Interviewer: The chemical problem here is to cover nonpolar side chains on a helix while satisfying the backbone hydrogen bonds of a neighbouring strand. The target is a 2-hydroxyacid dehydrogenase from Actinomycetota.

Its sequence is: MEVHGTPTGDQLAGAEVLYVWDHRFADLAAVLRRADRLRWVHAASVGVNRLICPELAERGITLTNSRGVFDVSIAEWVLAATLSFIKGFPRTLALQREHTWQYRTTGRLAGKRAAVVGTGSIGRAIADRLSRLDVQVTLVGRTAGADQTFGAVRGSDDLLSVATDVDMLVAAVPLTAATTGLIDAEVLAALGPAGFVVNIGRGPTVVESELIEALQTGTVAGAALDVFEVEPLPADSPLWSMPNVLVSPHMSGDYVGFEVDMMGVFVDNLRRWLRGDQLHNIVDPDFGYVRG

The starting 85-residue minibinder is: GKINVFLELLKILVELFEEYILPSGFDYSSFYIVIHPERKKDTIILKIYVQILTKEKKVVYELFFEVDNDDNIEEIKEELIKEIN

Structure prediction before any mutation:
Amino acid sequence: MEVHGTPTGDQLAGAEVLYVWDHRFADLAAVLRRADRLRWVHAASVGVNRLICPELAERGITLTNSRGVFDVSIAEWVLAATLSFIKGFPRTLALQREHTWQYRTTGRLAGKRAAVVGTGSIGRAIADRLSRLDVQVTLVGRTAGADQTFGAVRGSDDLLSVATDVDMLVAAVPLTAATTGLIDAEVLAALGPAGFVVNIGRGPTVVESELIEALQTGTVAGAALDVFEVEPLPADSPLWSMPNVLVSPHMSGDYVGFEVDMMGVFVDNLRRWLRGDQLHNIVDPDFGYVRG
Amino acid sequence: GKINVFLELLKILVELFEEYILPSGFDYSSFYIVIHPERKKDTIILKIYVQILTKEKKVVYELFFEVDNDDNIEEIKEELIKEIN
Repeated sequence: MEVHGTPTGDQLAGAEVLYVWDHRFADLAAVLRRADRLRWVHAASVGVNRLICPELAERGITLTNSRGVFDVSIAEWVLAATLSFIKGFPRTLALQREHTWQYRTTGRLAGKRAAVVGTGSIGRAIADRLSRLDVQVTLVGRTAGADQTFGAVRGSDDLLSVATDVDMLVAAVPLTAATTGLIDAEVLAALGPAGFVVNIGRGPTVVESELIEALQTGTVAGAALDVFEVEPLPADSPLWSMPNVLVSPHMSGDYVGFEVDMMGVFVDNLRRWLRGDQLHNIVDPDFGYVRG
Repeated sequence: GKINVFLELLKILVELFEEYILPSGFDYSSFYIVIHPERKKDTIILKIYVQILTKEKKVVYELFFEVDNDDNIEEIKEELIKEIN
């Protein structure tokens, strides 16, 4: 093996495979213009909304992602955030720092109703864990349907009605034109003053200014947010100081060792690529995510 | 085989990145791995190009190497450490 320092030529010409570690900062269209033989792009992330561009479909370039790596960790994060809210851990921790012995009663998760917006592997992992803790889970997908495990799947056009009937709403969808602004002031008002919002998908799925107002006015009870319209979350955001809000820095999926597991997905696909086998985790260019 | 060597190289790259580049204070956010398979008779040689970028999409490191089925992992690691430093 030979290792070289700084190259003197355009190393993108003739390249067939591209592995993108951080999709947020990739300018894939610019790379594609230079890499005229590129046939396969693998994203380390699950969400690929910033990588989707017309050139992929026009050139027949296969896009794959790391679907499956983060499901369990994200589901655990959602459980932890939800239980922390219901059991009042933020207030308990504040009282502990003050050395204050103050008795309170708290809520129970059992018997609550949840809508999980997103029928992909992450949404199903969340729904599975919530249901095992006696939460009544309704799945919300792009269109109405049926699920062998969770029963009727509600369509996203019915989200307002679904929000009326649940105690919490979990956004676990990829960002598309159809999911931008899906959770707005009307949905938040329907969820109501005892409602809890979780977002582990992408920031723009929730209209952030309207969520902020709903939290400030008590239209909803609280939120756990791992994603935001602007990341890093600006220092002047009111979300930082709200006692009923958990602000997390886009890390709900990131567990100790996840980098190796993400690389394993790519390496398994590289093995398939070199053998001429079909790749796993192929993103549908029309939808911008892995279907099925 | 070749795939096992490549996986070990990926692990070495992440380890070296975390140990040597991240502590140096660079505000990085991404790297690209570009692979050009080249068939020579009975073997496949992987030509690998790695770019490490800042959050502003500025390239701060570029690495090139070739891997075949018989490469010595420890020798590869030593060469990569030299190139990063």

How does it sit?

Designer: Every structure and binding effect here is a prediction, and nothing is measured. The binder's first strand pairs with the target strand spanning Val17 to Trp21, while its first helix lies against target Met263, Phe266 and Val267.

Interviewer: Take p.Tyr49Ser/p.Asp71Ile. Binder Tyr49 rests on target Pro7 and Gln11, and binder Asp71 touches target Met1 and hydrogen-bonds to its backbone. What happens?

Designer: The design ranks level with the start, which stays. Ser49 keeps only Gln11, Ile71 has no lasting contact, and binder Ile44 reaches target Leu274. The lost contacts seem dispensable, though the substitutions could offset each other.

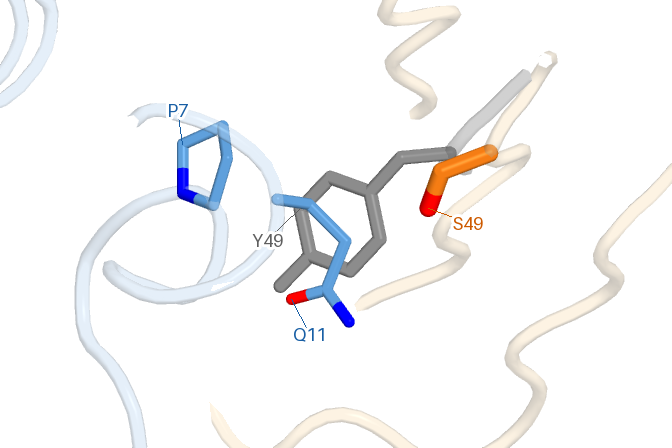
The p.Tyr49Ser site near target Pro7 and Gln11, with the old side chain gray, the new one orange and target residues blue. Here and below, any dashes link polar atoms that lie close in one sampled model; the text follows the consensus of the predictions, so the two can differ.

Interviewer: And p.Phe31Met? Binder Phe31 lies against target Trp21, and their backbones hydrogen-bond.

Designer: The ranking holds steady, so Phe31 remains. Methionine preserves both interactions, suggesting that a flexible nonpolar chain can replace the ring.

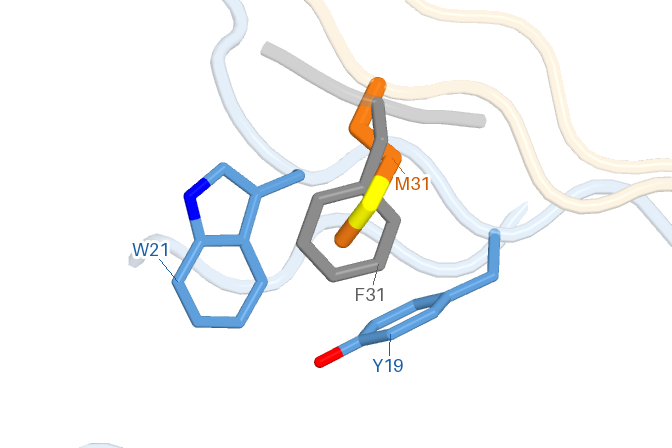
The p.Phe31Met site with target Tyr19 and Trp21.

Interviewer: What about p.Gln51Asn, in the binder's second strand, where glutamine makes no consistent target contact?

Designer: It outperforms the start in silico and becomes the best design so far. Asn51 hydrogen-bonds to target Gln11, perhaps because the shorter side chain positions its amide better. The binder also shifts, bringing its Phe31 onto target Met263 and its Tyr32 onto target Thr6 and Pro7, so the benefit may extend beyond that bond.

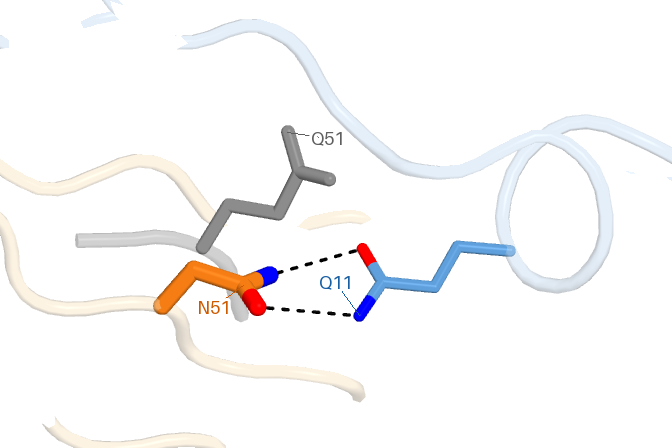
The p.Gln51Asn site beside target Gln11.

Interviewer: With p.Ile35Glu, the old binder residue touches target Val17, Phe266 and Leu270, and bonds through its backbone to target Glu16 and Val17. How does glutamate fare?

Designer: It ranks about the same as the best design so far and is not kept. Glu35 touches only target Gly14, the binder moves, and its Phe31 loses target Trp21. Binder Asn4 gains a hydrogen bond to target Arg271, but the contacts don't really explain why so much lost pairing goes unpenalized.

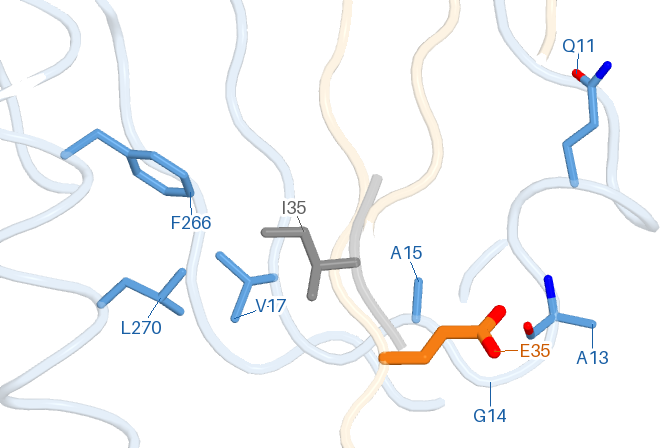
The p.Ile35Glu site with target Gly14, Val17, Phe266 and Leu270.

Interviewer: In the binder's first helix, Leu22 only grazes target Glu259. What does p.Leu22Ala do?

Designer: It leaves the ranking much as it was, and leucine stays. Ala22 has no regular partner, but there was probably little to lose in this pose.

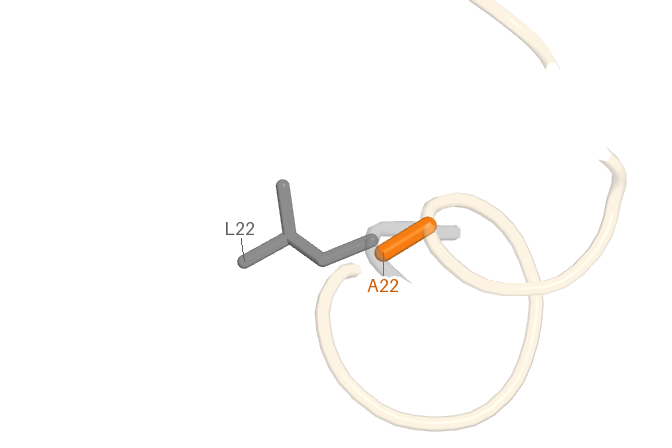
The p.Leu22Ala site, with the old binder laid onto the new pose and no target residue close enough to draw.

Interviewer: Then there is p.Pro37Ile, in the binder's first strand, where proline meets target Glu16 and Trp273.

Designer: That design ranks better and takes over as the best so far. Ile37 keeps Glu16 and trades Trp273 for Leu274, while binder Val34 gains target Ala15. Isoleucine favors strands and restores the backbone NH that proline lacks, so it may steady the strand as well as offer Leu274 a nonpolar partner.

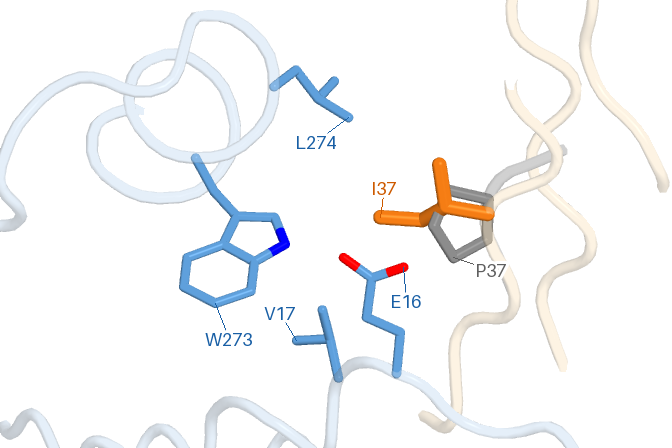
The p.Pro37Ile site with target Glu16, Trp273 and Leu274.

Interviewer: Binder Ile3, in a loop, also touches target Leu274. What comes of p.Ile3Tyr?

Designer: A tie with the best design so far, so it isn't adopted. Tyr3 keeps Leu274, hydrogen-bonds to its backbone and reaches target Arg275. Such peripheral contacts may gain little over contact with water.

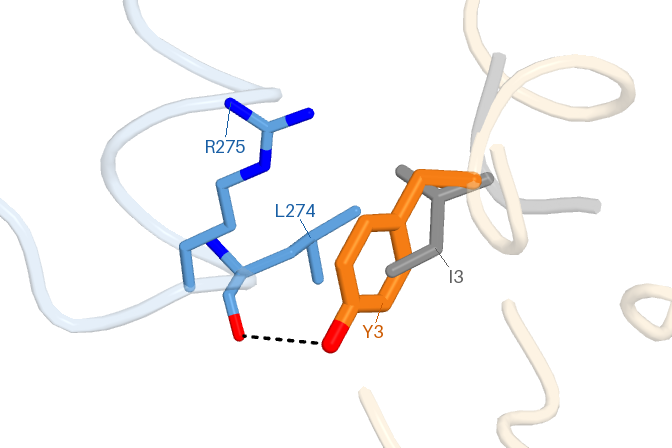
The p.Ile3Tyr site beside target Leu274 and Arg275.

Interviewer: Consider p.Tyr32Ile/p.Asn72Tyr. Binder Tyr32 leans on target Leu18, while binder Asn72 has no stable target contact.

Designer: This pair outperforms the best design so far by a wide margin in silico, and both substitutions carry forward. Ile32 sits against target Pro7 and Phe25, while Tyr72 still has no steady partner. The binder resettles, its Phe6 gaining target Val267 and Arg271 and its Leu10 gaining Met263, as its Ile3 and Leu7 give up contacts. A compact, branched residue at 32 may let strand and helix seat together, but neither substitution appears alone, so neither can take the credit.

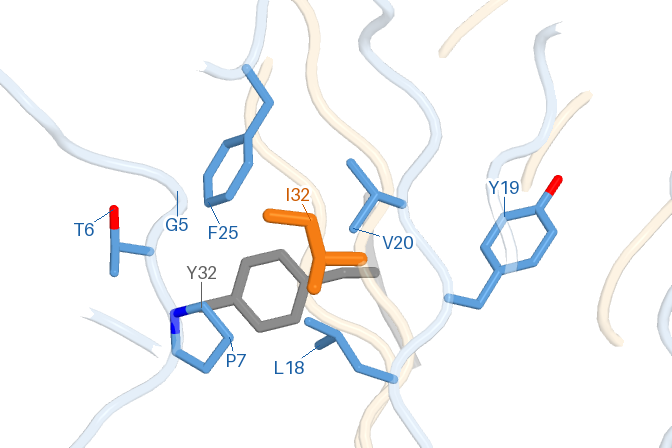
The p.Tyr32Ile site with target Pro7, Leu18 and Phe25.

Interviewer: Binder Tyr49 now contacts only target Gln11. How does p.Tyr49Gln compare?

Designer: It ranks on a par, and tyrosine is retained. Gln49 still touches Gln11, as serine did, which suggests that this contact needs no ring.

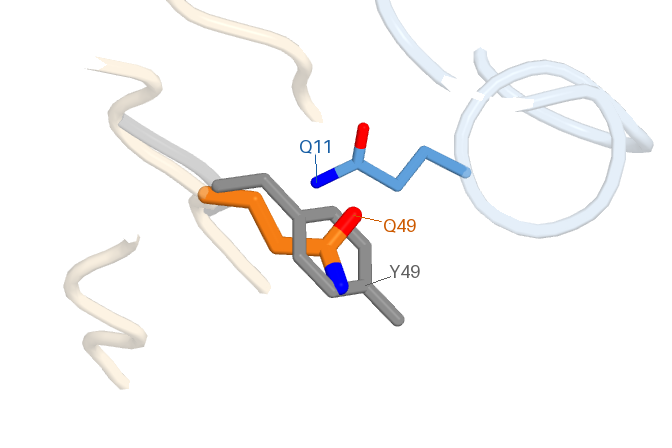
The p.Tyr49Gln site beside target Gln11.

Interviewer: What of p.Arg39Gln/p.Glu75Lys? Binder Arg39 forms a salt bridge with target Glu16, and binder Glu75 lies against target Arg271.

Designer: The ranking hardly moves, and neither is kept. Both new residues lose touch with the target. Water competes well for exposed charges, which may be why these pairings seem to count for little.

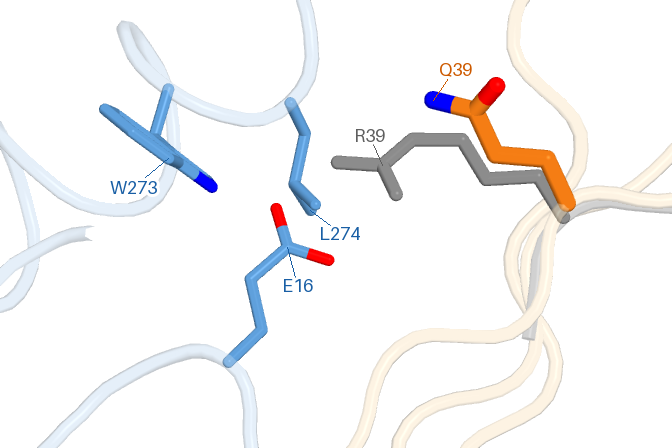
The p.Arg39Gln site with target Glu16, Trp273 and Leu274.

Interviewer: And p.Ile76Leu, where the binder's loop meets target Val267?

Designer: It comes out even, so Ile76 stays. Leu76 keeps Val267 and adds contact with target Asp268, including a backbone hydrogen bond. Either isomer apparently covers the valine adequately.

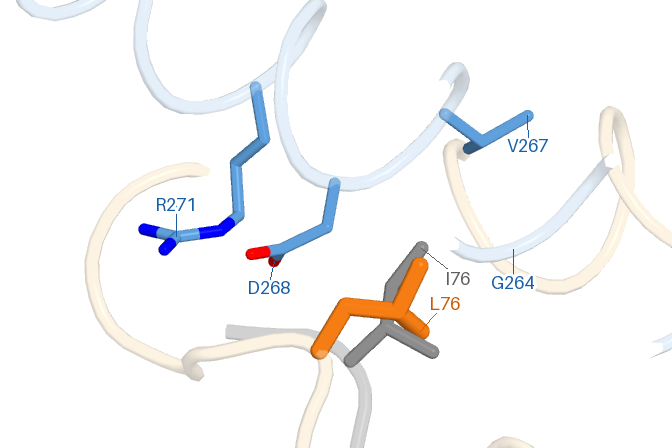
The p.Ile76Leu site with target Val267 and Asp268.

Interviewer: In p.Phe31Leu/p.His36Gln, binder Phe31 starts against target Tyr19, Trp21 and Met263. Binder His36 touches target Gly14 and Ala15 and hydrogen-bonds to the backbone of Gln11. The result?

Designer: It ranks alongside the best design so far without replacing it. Leu31 loses side-chain contact with Trp21 but keeps the backbone bond, along with Tyr19 and Met263. Gln36 bonds to the backbones of target Asp10 and Gln11. Each replacement plausibly does enough of the old job.

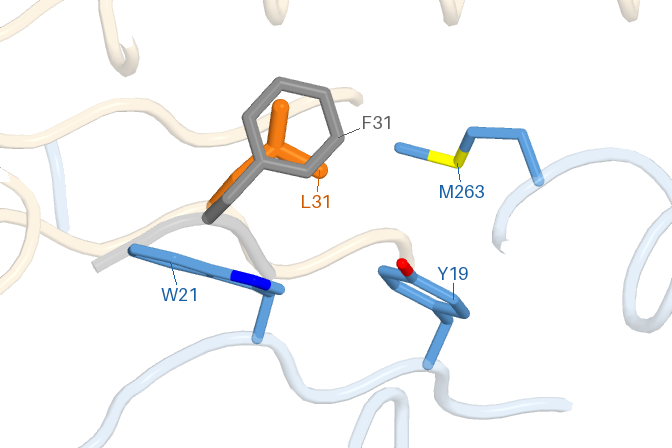
The p.Phe31Leu site with target Tyr19, Trp21 and Met263.

Interviewer: How about p.Leu9Tyr/p.Phe26Arg? Binder Leu9 brushes target Val267 and Leu270, and binder Phe26 nestles against target Trp21, Asp254 and Phe258.

Designer: This design underperforms in silico, and both substitutions are dropped. Tyr9 makes no lasting contact, and Arg26 merely skims target Arg24 and His250. Replacing a ring among aromatic neighbours with a charge is the likelier cause, although Tyr9 could contribute.

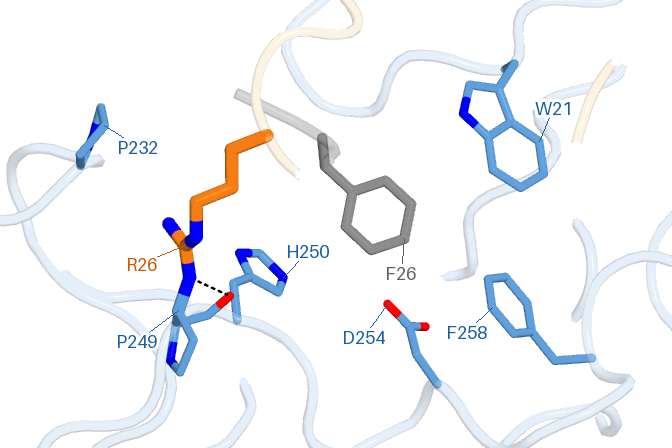
The p.Phe26Arg site with target Trp21, His250, Asp254 and Phe258.

Interviewer: Binder Leu46, in the second strand, touches target Leu274. What follows from p.Leu46Ile?

Designer: No real change in rank, and Leu46 remains. Isoleucine holds the same contact, as seems natural for so similar a side chain. Elsewhere, binder Asp71 gains a salt bridge to target Arg275 while several nonpolar contacts lapse.

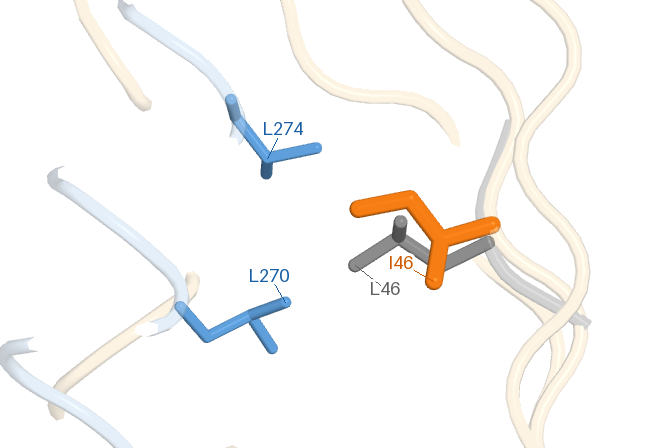
The p.Leu46Ile site with target Leu270 and Leu274.

Interviewer: And p.Ser30Ala? Binder Ser30 makes only glancing contact with target Gly5, Trp21 and Asp22.

Designer: The two designs rank about equally, so serine stays. Ala30 rests against Asp22, and the hydroxyl appears unnecessary.

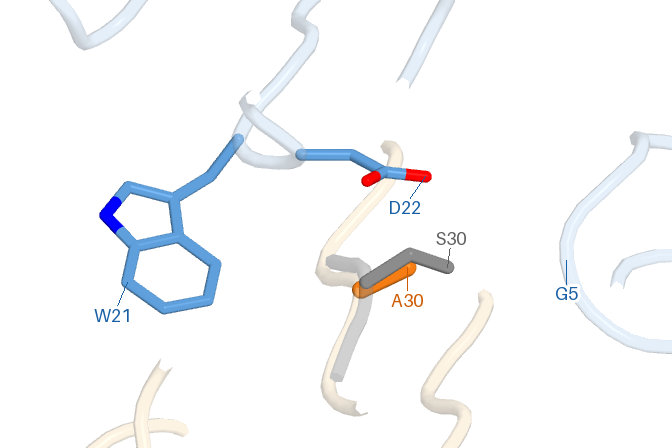
The p.Ser30Ala site with target Gly5, Trp21 and Asp22.

Interviewer: Which design is best overall?

Designer: The one carrying p.Tyr32Ile/p.Pro37Ile/p.Gln51Asn/p.Asn72Tyr. It ranks far better than the start, and its interface is predicted with confidence.

Its sequence is: GKINVFLELLKILVELFEEYILPSGFDYSSFIIVIHIERKKDTIILKIYVNILTKEKKVVYELFFEVDNDDYIEEIKEELIKEIN

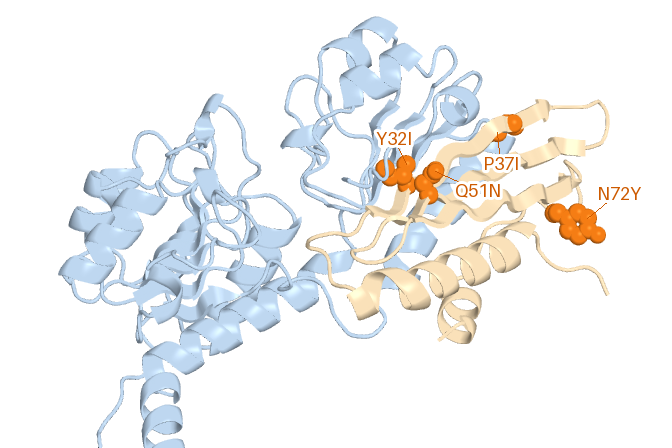
The whole final complex, with the target pale blue, the binder pale orange and side chains that differ from the start as orange spheres.

Interviewer: So what does this target want from a binder?

Designer: The predictions favor a paired strand beside a nonpolar helix face. Binder residues 31, 33 and 35 hydrogen-bond to the target backbone between Glu16 and Trp21. Binder Phe6, Leu10, Leu13, Val14 and Phe17 cover the target helix from Phe258 to Leu274, though no substitution probes those positions.

Along the binder strand, the predictions favor isoleucine at 37, facing target Leu274, and, in company with Tyr72, isoleucine at 32, facing target Pro7 and Phe25. At binder position 51 they favor a short amide that reaches target Gln11. Position 31 accepts several sizeable nonpolar residues, and 49 is permissive.

They argue against proline at 37 and, less certainly, against trading the ring at 26, beside target Trp21 and Phe258, for a charge or putting tyrosine at 9. Extra hydrogen bonds and salt bridges around the rim bring no clear predicted gain.